# Swapping side chains in a minibinder against a GCN5-related N-acetyltransferase

The target is a GCN5-related N-acetyltransferase from Desulfovibrionaceae, possibly a single domain of the protein.

Target sequence: MDMIINEEIRPCDVREIHIISGVAPADVENILNMAAASGLFSSDAMMSAEDMAWDSAYGDGSETHTFLQATVNESGTEKTVGFICYGRIPHWTETYELYGIAVDPEFQRLGIGSALISEMKRQVTAGTGKRIFLETGASRAYENARLFYEANEFQLENRFHKHFVPSDGGIVYRLILESQESDLQYQ

The binder is a 66-residue minibinder with four helices.

Starting sequence: MTLEEELRELARRYAKSRDDDSVLLAIYVGLRLNGKSAEAFKELIERIKNVKDEEEILRIMKEAFE

The target's site spans several strands, carrying Glu97, Arg131, Phe133, Glu135, Glu157 and Phe160, and two loop segments, Ile89 to Trp92 and His163 to Pro166. Every structure and binding outcome here is computed rather than measured. Each trial alters the parent sequence, meaning the best design so far, and is compared with it.

## Trial 1

Problem: In binder helix 2, Arg32 forms salt bridges with the target's Glu97 and Glu135. What does p.Arg32Ala do?

Solution: Computed binding drops sharply, and the parent sequence stays. The variant cannot be placed reliably on the target, probably because alanine offers this acidic pair neither reach nor charge.

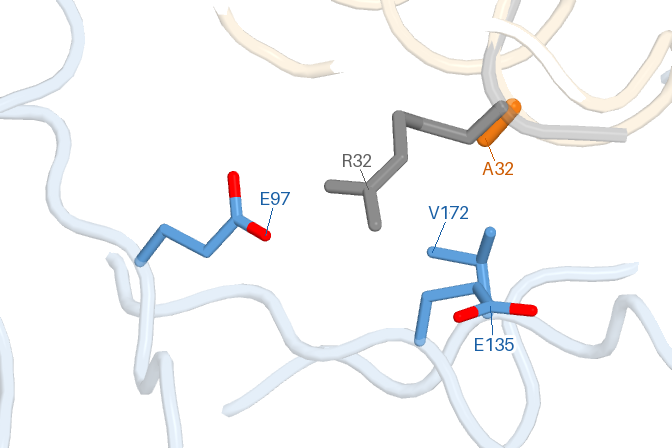
The p.Arg32Ala swap near target Glu97 and Glu135, with the old side chain gray, the new one orange and target residues blue. In every panel, a dashed line is a polar contact in that particular model; a bond that most other predictions lack is treated as absent in the text.

## Trial 2

Problem: Binder Asp21, in helix 2, makes a hydrogen bond to target Trp92 and a salt bridge to target Arg131. How does p.Asp21Leu fare?

Solution: It is predicted to be strongly deleterious and is discarded. No dependable binding arrangement emerges. Leucine is branched like aspartate but can make neither polar interaction, a likely cause.

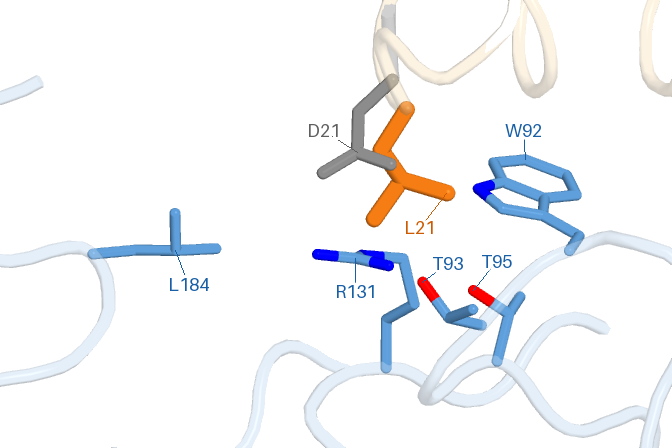
The p.Asp21Leu swap beside target Trp92 and Arg131.

## Trial 3

Problem: What if p.Asp21Gln puts an amide at that position facing target Trp92 and Arg131?

Solution: The variant is far inferior by the score and is set aside. Its placement is again uncertain. Glutamine can form hydrogen bonds, so the position seems to need aspartate's charge, its shorter length, or both.

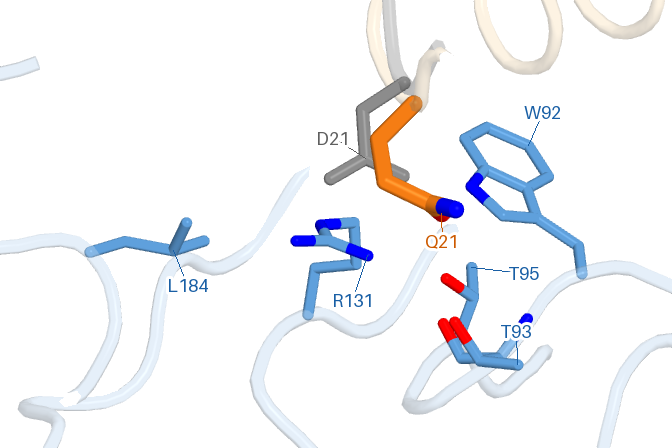
The p.Asp21Gln swap beside target Trp92 and Arg131.

## Trial 4

Problem: Binder Glu6, in helix 1, hydrogen-bonds to target His163, while Val29, in helix 2, rests on target Phe160. What follows from p.Glu6Gln with p.Val29Phe?

Solution: The pair is predicted to improve binding and enters the parent sequence. The binder shifts, and Gln6 hydrogen-bonds to the target backbone at His161 and Lys162. Phe29 meets target Ile89, Glu97, Phe133, Glu135 and Val172, while binder Leu7 and Leu10 reach target Phe164. The larger ring plausibly covers the strands better, though neither swap can be credited alone.

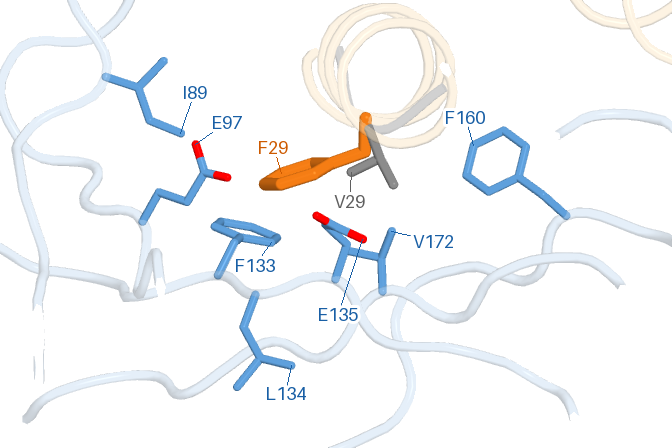
The p.Val29Phe swap among target Ile89, Glu97, Phe133, Glu135, Phe160 and Val172.

## Trial 5

Problem: Gly35, in a binder loop, grazes target Asp44, and Phe41, in helix 3, now leans on target His91. What is the effect of p.Gly35Asp plus p.Phe41Ser?

Solution: This variant is predicted to bind much more weakly, so neither swap is kept. The binder moves, Ser41 has no stable partner, and Asp35 still only skims target Asp44. Lost aromatic packing, acid repulsion or reduced loop flexibility could each contribute.

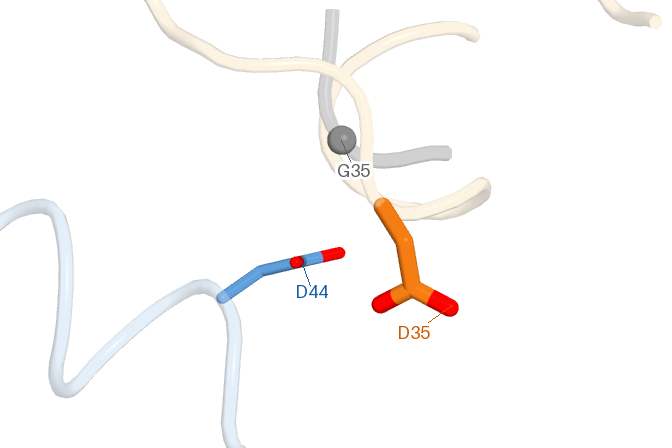
The p.Gly35Asp swap near target Asp44.

## Trial 6

Problem: Binder Gln6 bonds to the target backbone at His161 and Lys162. Tyr28, in helix 2, lies against target Ile89 and hydrogen-bonds to target Glu97. How do p.Gln6Ser and p.Tyr28Leu fare together?

Solution: They are predicted to impair binding severely, and the parent sequence stands. In a shifted arrangement, Ser6 bonds to the backbone of target His163, and Leu28 touches target Ile89 and Trp92. Losing the tyrosine's hydrogen bond may matter, but the two swaps are not separated.

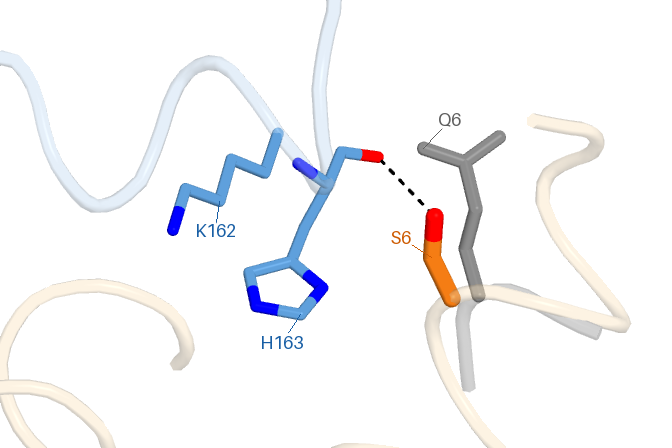
The p.Gln6Ser swap next to target Lys162 and His163.

## Trial 7

Problem: Leu25, in binder helix 2, sits against target Trp92 and Phe133. What happens with p.Leu25Ala?

Solution: Computed binding goes up, and Ala25 joins the parent sequence. It retains both aromatic partners. Binder Asp21 gains packing against target Arg131, and binder Ser22 gains a hydrogen bond to target Glu157, although helix 1 loses contact with target His161. The smaller side chain may let helix 2 settle closer.

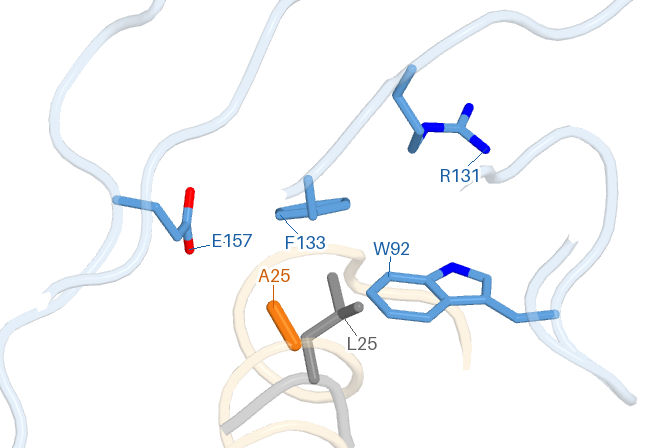
The p.Leu25Ala swap among target Trp92, Arg131, Phe133 and Glu157.

## Trial 8

Problem: Binder Gln6 now simply rests against target Phe164. What does p.Gln6Trp change?

Solution: The swap is predicted to be neutral and is not adopted. Trp6 reaches target Phe160, but binder Leu7 and Phe65 lose target Phe164, so gains and losses may cancel.

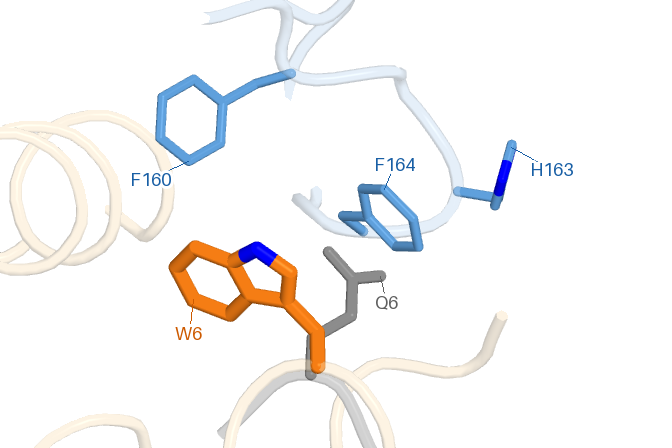
The p.Gln6Trp swap near target Phe160, His163 and Phe164.

## Trial 9

Problem: Phe41, in binder helix 3, now contacts target Ile89 and Trp92. How does p.Phe41Arg compare?

Solution: It is inferior by the score, so Phe41 remains. Arginine finds no lasting contact, the binder shifts, and its Asp21 loses the hydrogen bond to target Trp92. A flexible, charged side chain probably suits this hydrophobic patch poorly.

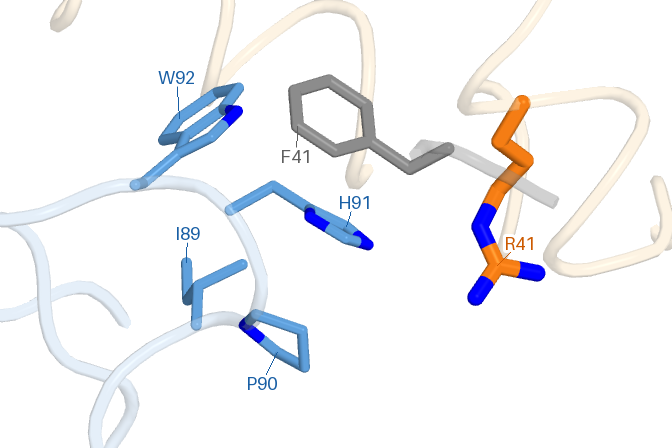
The p.Phe41Arg swap by the target loop from Ile89 to Trp92.

## Trial 10

Problem: Ser22, in binder helix 2, hydrogen-bonds to target Glu157. What comes of p.Ser22Lys?

Solution: Computed binding goes down, and serine is retained. Lysine touches target Glu157 without the hydrogen bond and lies close to target Arg174. Repulsion between the positive charges may outweigh any attraction to the acid.

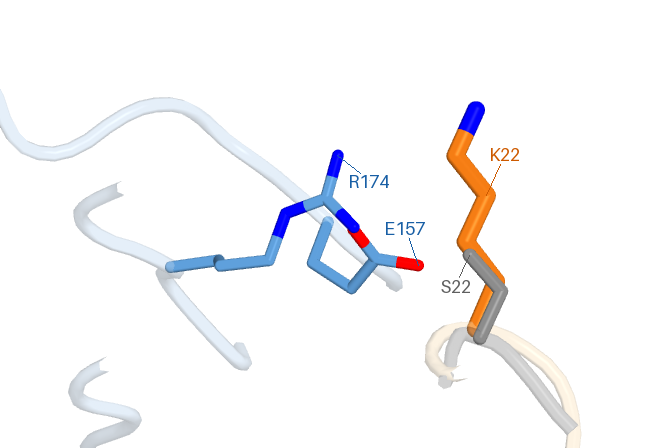
The p.Ser22Lys swap near target Glu157 and Arg174.

## Trial 11

Problem: Binder Tyr28 lies against target Ile89 and Glu97, hydrogen-bonding to the latter. What does p.Tyr28Ala do?

Solution: Much weaker binding is predicted, and the swap is dropped. No reliable placement is found. This single change suggests that tyrosine is an anchor, without distinguishing the roles of its ring and hydroxyl.

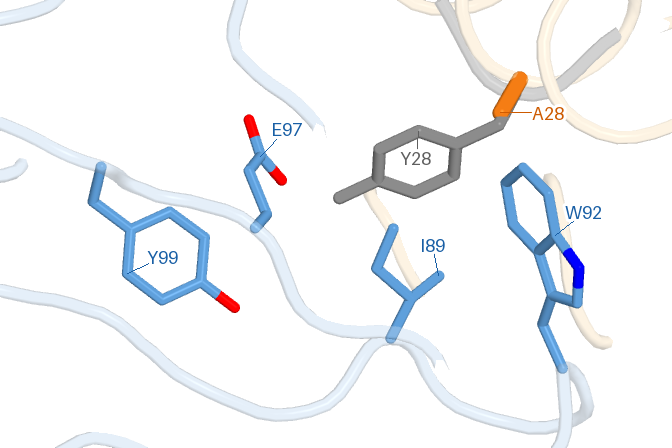
The p.Tyr28Ala swap among target Ile89, Trp92, Glu97 and Tyr99.

## Trial 12

Problem: With binder Phe41 against target Ile89 and Trp92, what is the effect of p.Phe41Leu?

Solution: The variant is far inferior by the score, leaving the parent sequence unchanged. Leucine only brushes target Trp92. The binder moves, and its Asp21 and Tyr28 lose their hydrogen bonds, although polar contacts form elsewhere. Since leucine and arginine both fall short, the position seems to need the ring's size and shape, beyond mere hydrophobicity.

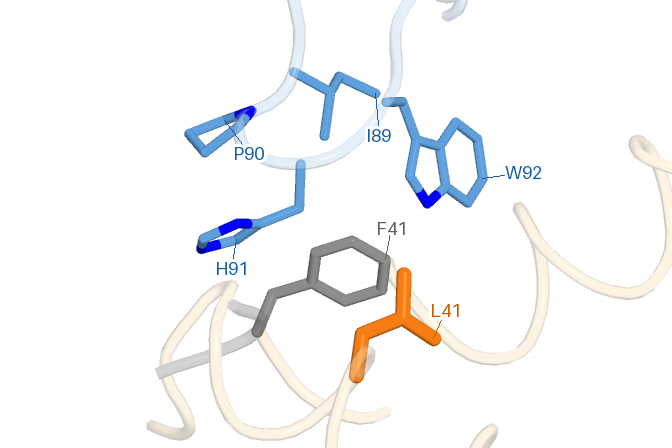
The p.Phe41Leu swap by target Ile89, Pro90, His91 and Trp92.

## Trial 13

Problem: Leu3, in binder helix 1, touches target Phe164. How does p.Leu3Ala fare?

Solution: Computed binding is essentially unchanged, and Leu3 stays. Alanine makes only glancing contact with target His163 and Phe164, suggesting that the leucine's packing contributes little.

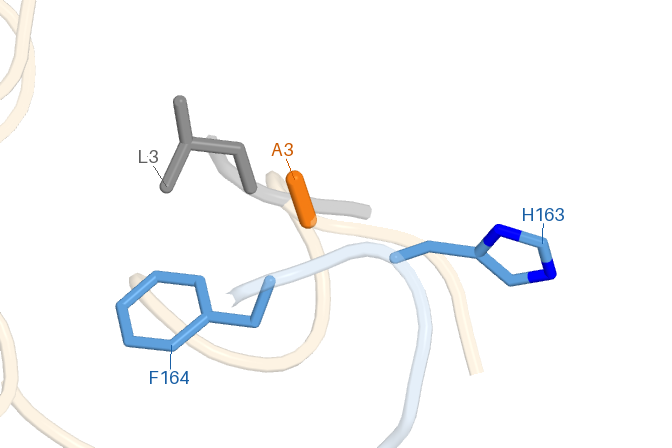
The p.Leu3Ala swap beside target His163 and Phe164.

## Trial 14

Problem: Asn34, at the end of binder helix 2, hydrogen-bonds to the backbone of target Phe164. What follows from p.Asn34Asp?

Solution: The swap is predicted to be highly deleterious and is not kept. Aspartate loses the bond and just grazes target Val165. Asparagine probably donates a hydrogen bond to a backbone carbonyl, which a carboxylate of similar shape cannot do.

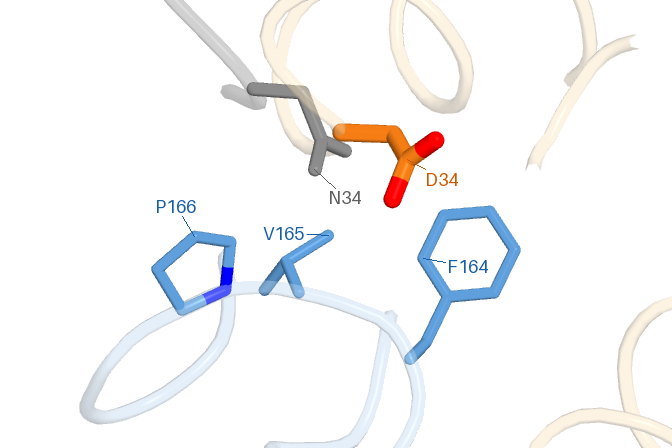
The p.Asn34Asp swap near target Phe164, Val165 and Pro166.

## Trial 15

Problem: Lys49, in binder helix 3, has no consistent target partner. What does p.Lys49Glu do?

Solution: The variant is predicted to bind more tightly and becomes the parent sequence. Glu49 hydrogen-bonds to target His91, while binder Lys42 and Ile45 gain contact with target Pro90 and His91, respectively. An acceptor for the histidine plausibly steadies helix 3 along this loop.

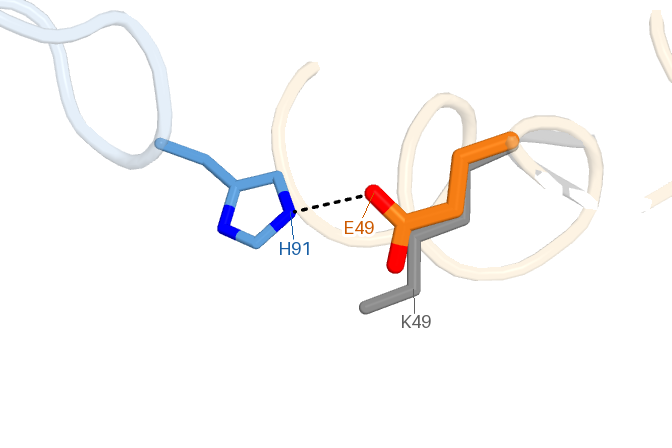
The p.Lys49Glu swap beside target His91.

## Trial 16

Problem: Glu46, also in binder helix 3, rests against target His91. How does p.Glu46Thr compare?

Solution: The two are about level by the score, so Glu46 remains. Threonine hydrogen-bonds to target His91, perhaps merely trading one modest interaction for another.

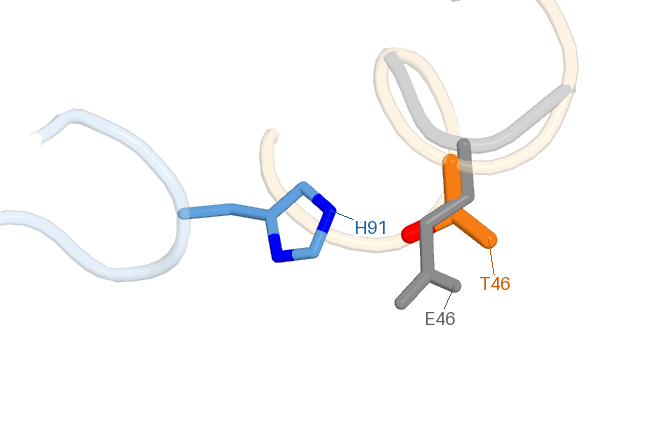
The p.Glu46Thr swap beside target His91.

## Trial 17

Problem: Binder Ala25 contacts target Trp92 and Phe133, and Phe65, in helix 4, contacts target Phe164. What results from p.Ala25Tyr with p.Phe65Leu?

Solution: Computed binding falls steeply, and both swaps are discarded. Tyr25 adds contact with target Phe160 and a hydrogen bond to target Thr95, while Leu65 has no steady partner. Binder Asp21 loses its packing against target Arg131, and binder Ser22 its bond to target Glu157. Both interactions arrive with alanine in trial 7, so bulk may push helix 2 outward, though losing Phe65 could also be responsible.

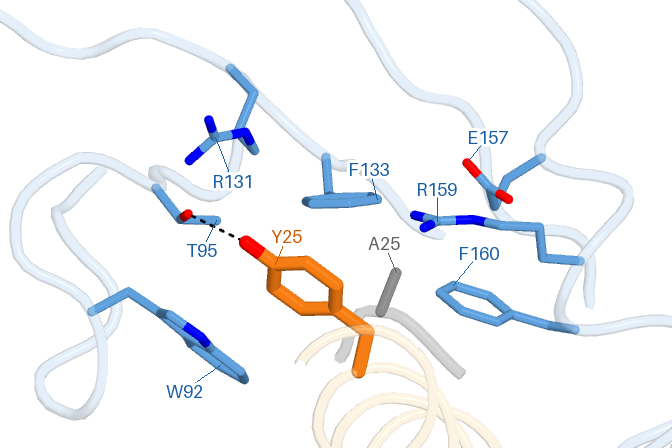
The p.Ala25Tyr swap among target Trp92, Thr95, Phe133 and Phe160.

## Trial 18

Problem: Binder Glu46 still lies against target His91. What happens with p.Glu46Met?

Solution: The swap is predicted to be neutral, and the parent sequence holds. Methionine rests on the same histidine. Together with the threonine result, this suggests that charge matters little here.

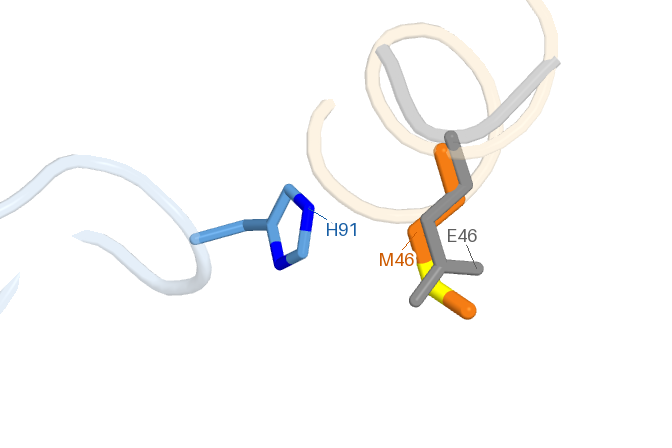
The p.Glu46Met swap beside target His91.

## What the target wants from a binder

The best design comes from trial 15 and carries p.Glu6Gln, p.Leu25Ala, p.Val29Phe and p.Lys49Glu. It is far superior to the start by the score, and its interface is predicted with confidence.

Final sequence: MTLEEQLRELARRYAKSRDDDSVLAAIYFGLRLNGKSAEAFKELIERIENVKDEEEILRIMKEAFE

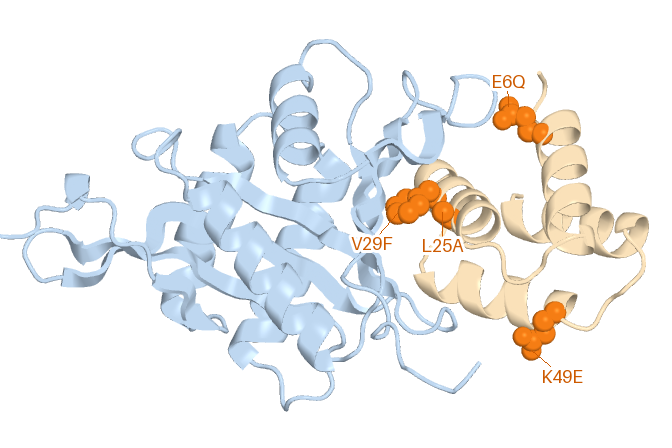
The final complex, with the target pale blue, the binder pale orange and side chains that differ from the start as orange spheres.

The predictions favor an interface carried by binder helix 2, with closely matched polar groups: aspartate at 21 for target Trp92 and Arg131, tyrosine at 28 and arginine at 32 for target Glu97, and asparagine at 34 for the backbone of target Phe164. Between these, they favor a small side chain at 25. Phenylalanine at 29 spreads across the target's strands, although its predicted benefit is seen only together with glutamine at 6.

On binder helix 3, the predictions favor phenylalanine at 41 against target Ile89 and Trp92, and glutamate at 49 for target His91. Binder positions 3, 6 and 46 tolerate the single swaps tried.

They disfavor stripping or altering the polar groups at binder positions 21, 28, 32 and 34, placing lysine at 22 near target Arg174, replacing the ring at 41 and, with less certainty, adding a bulky ring at 25.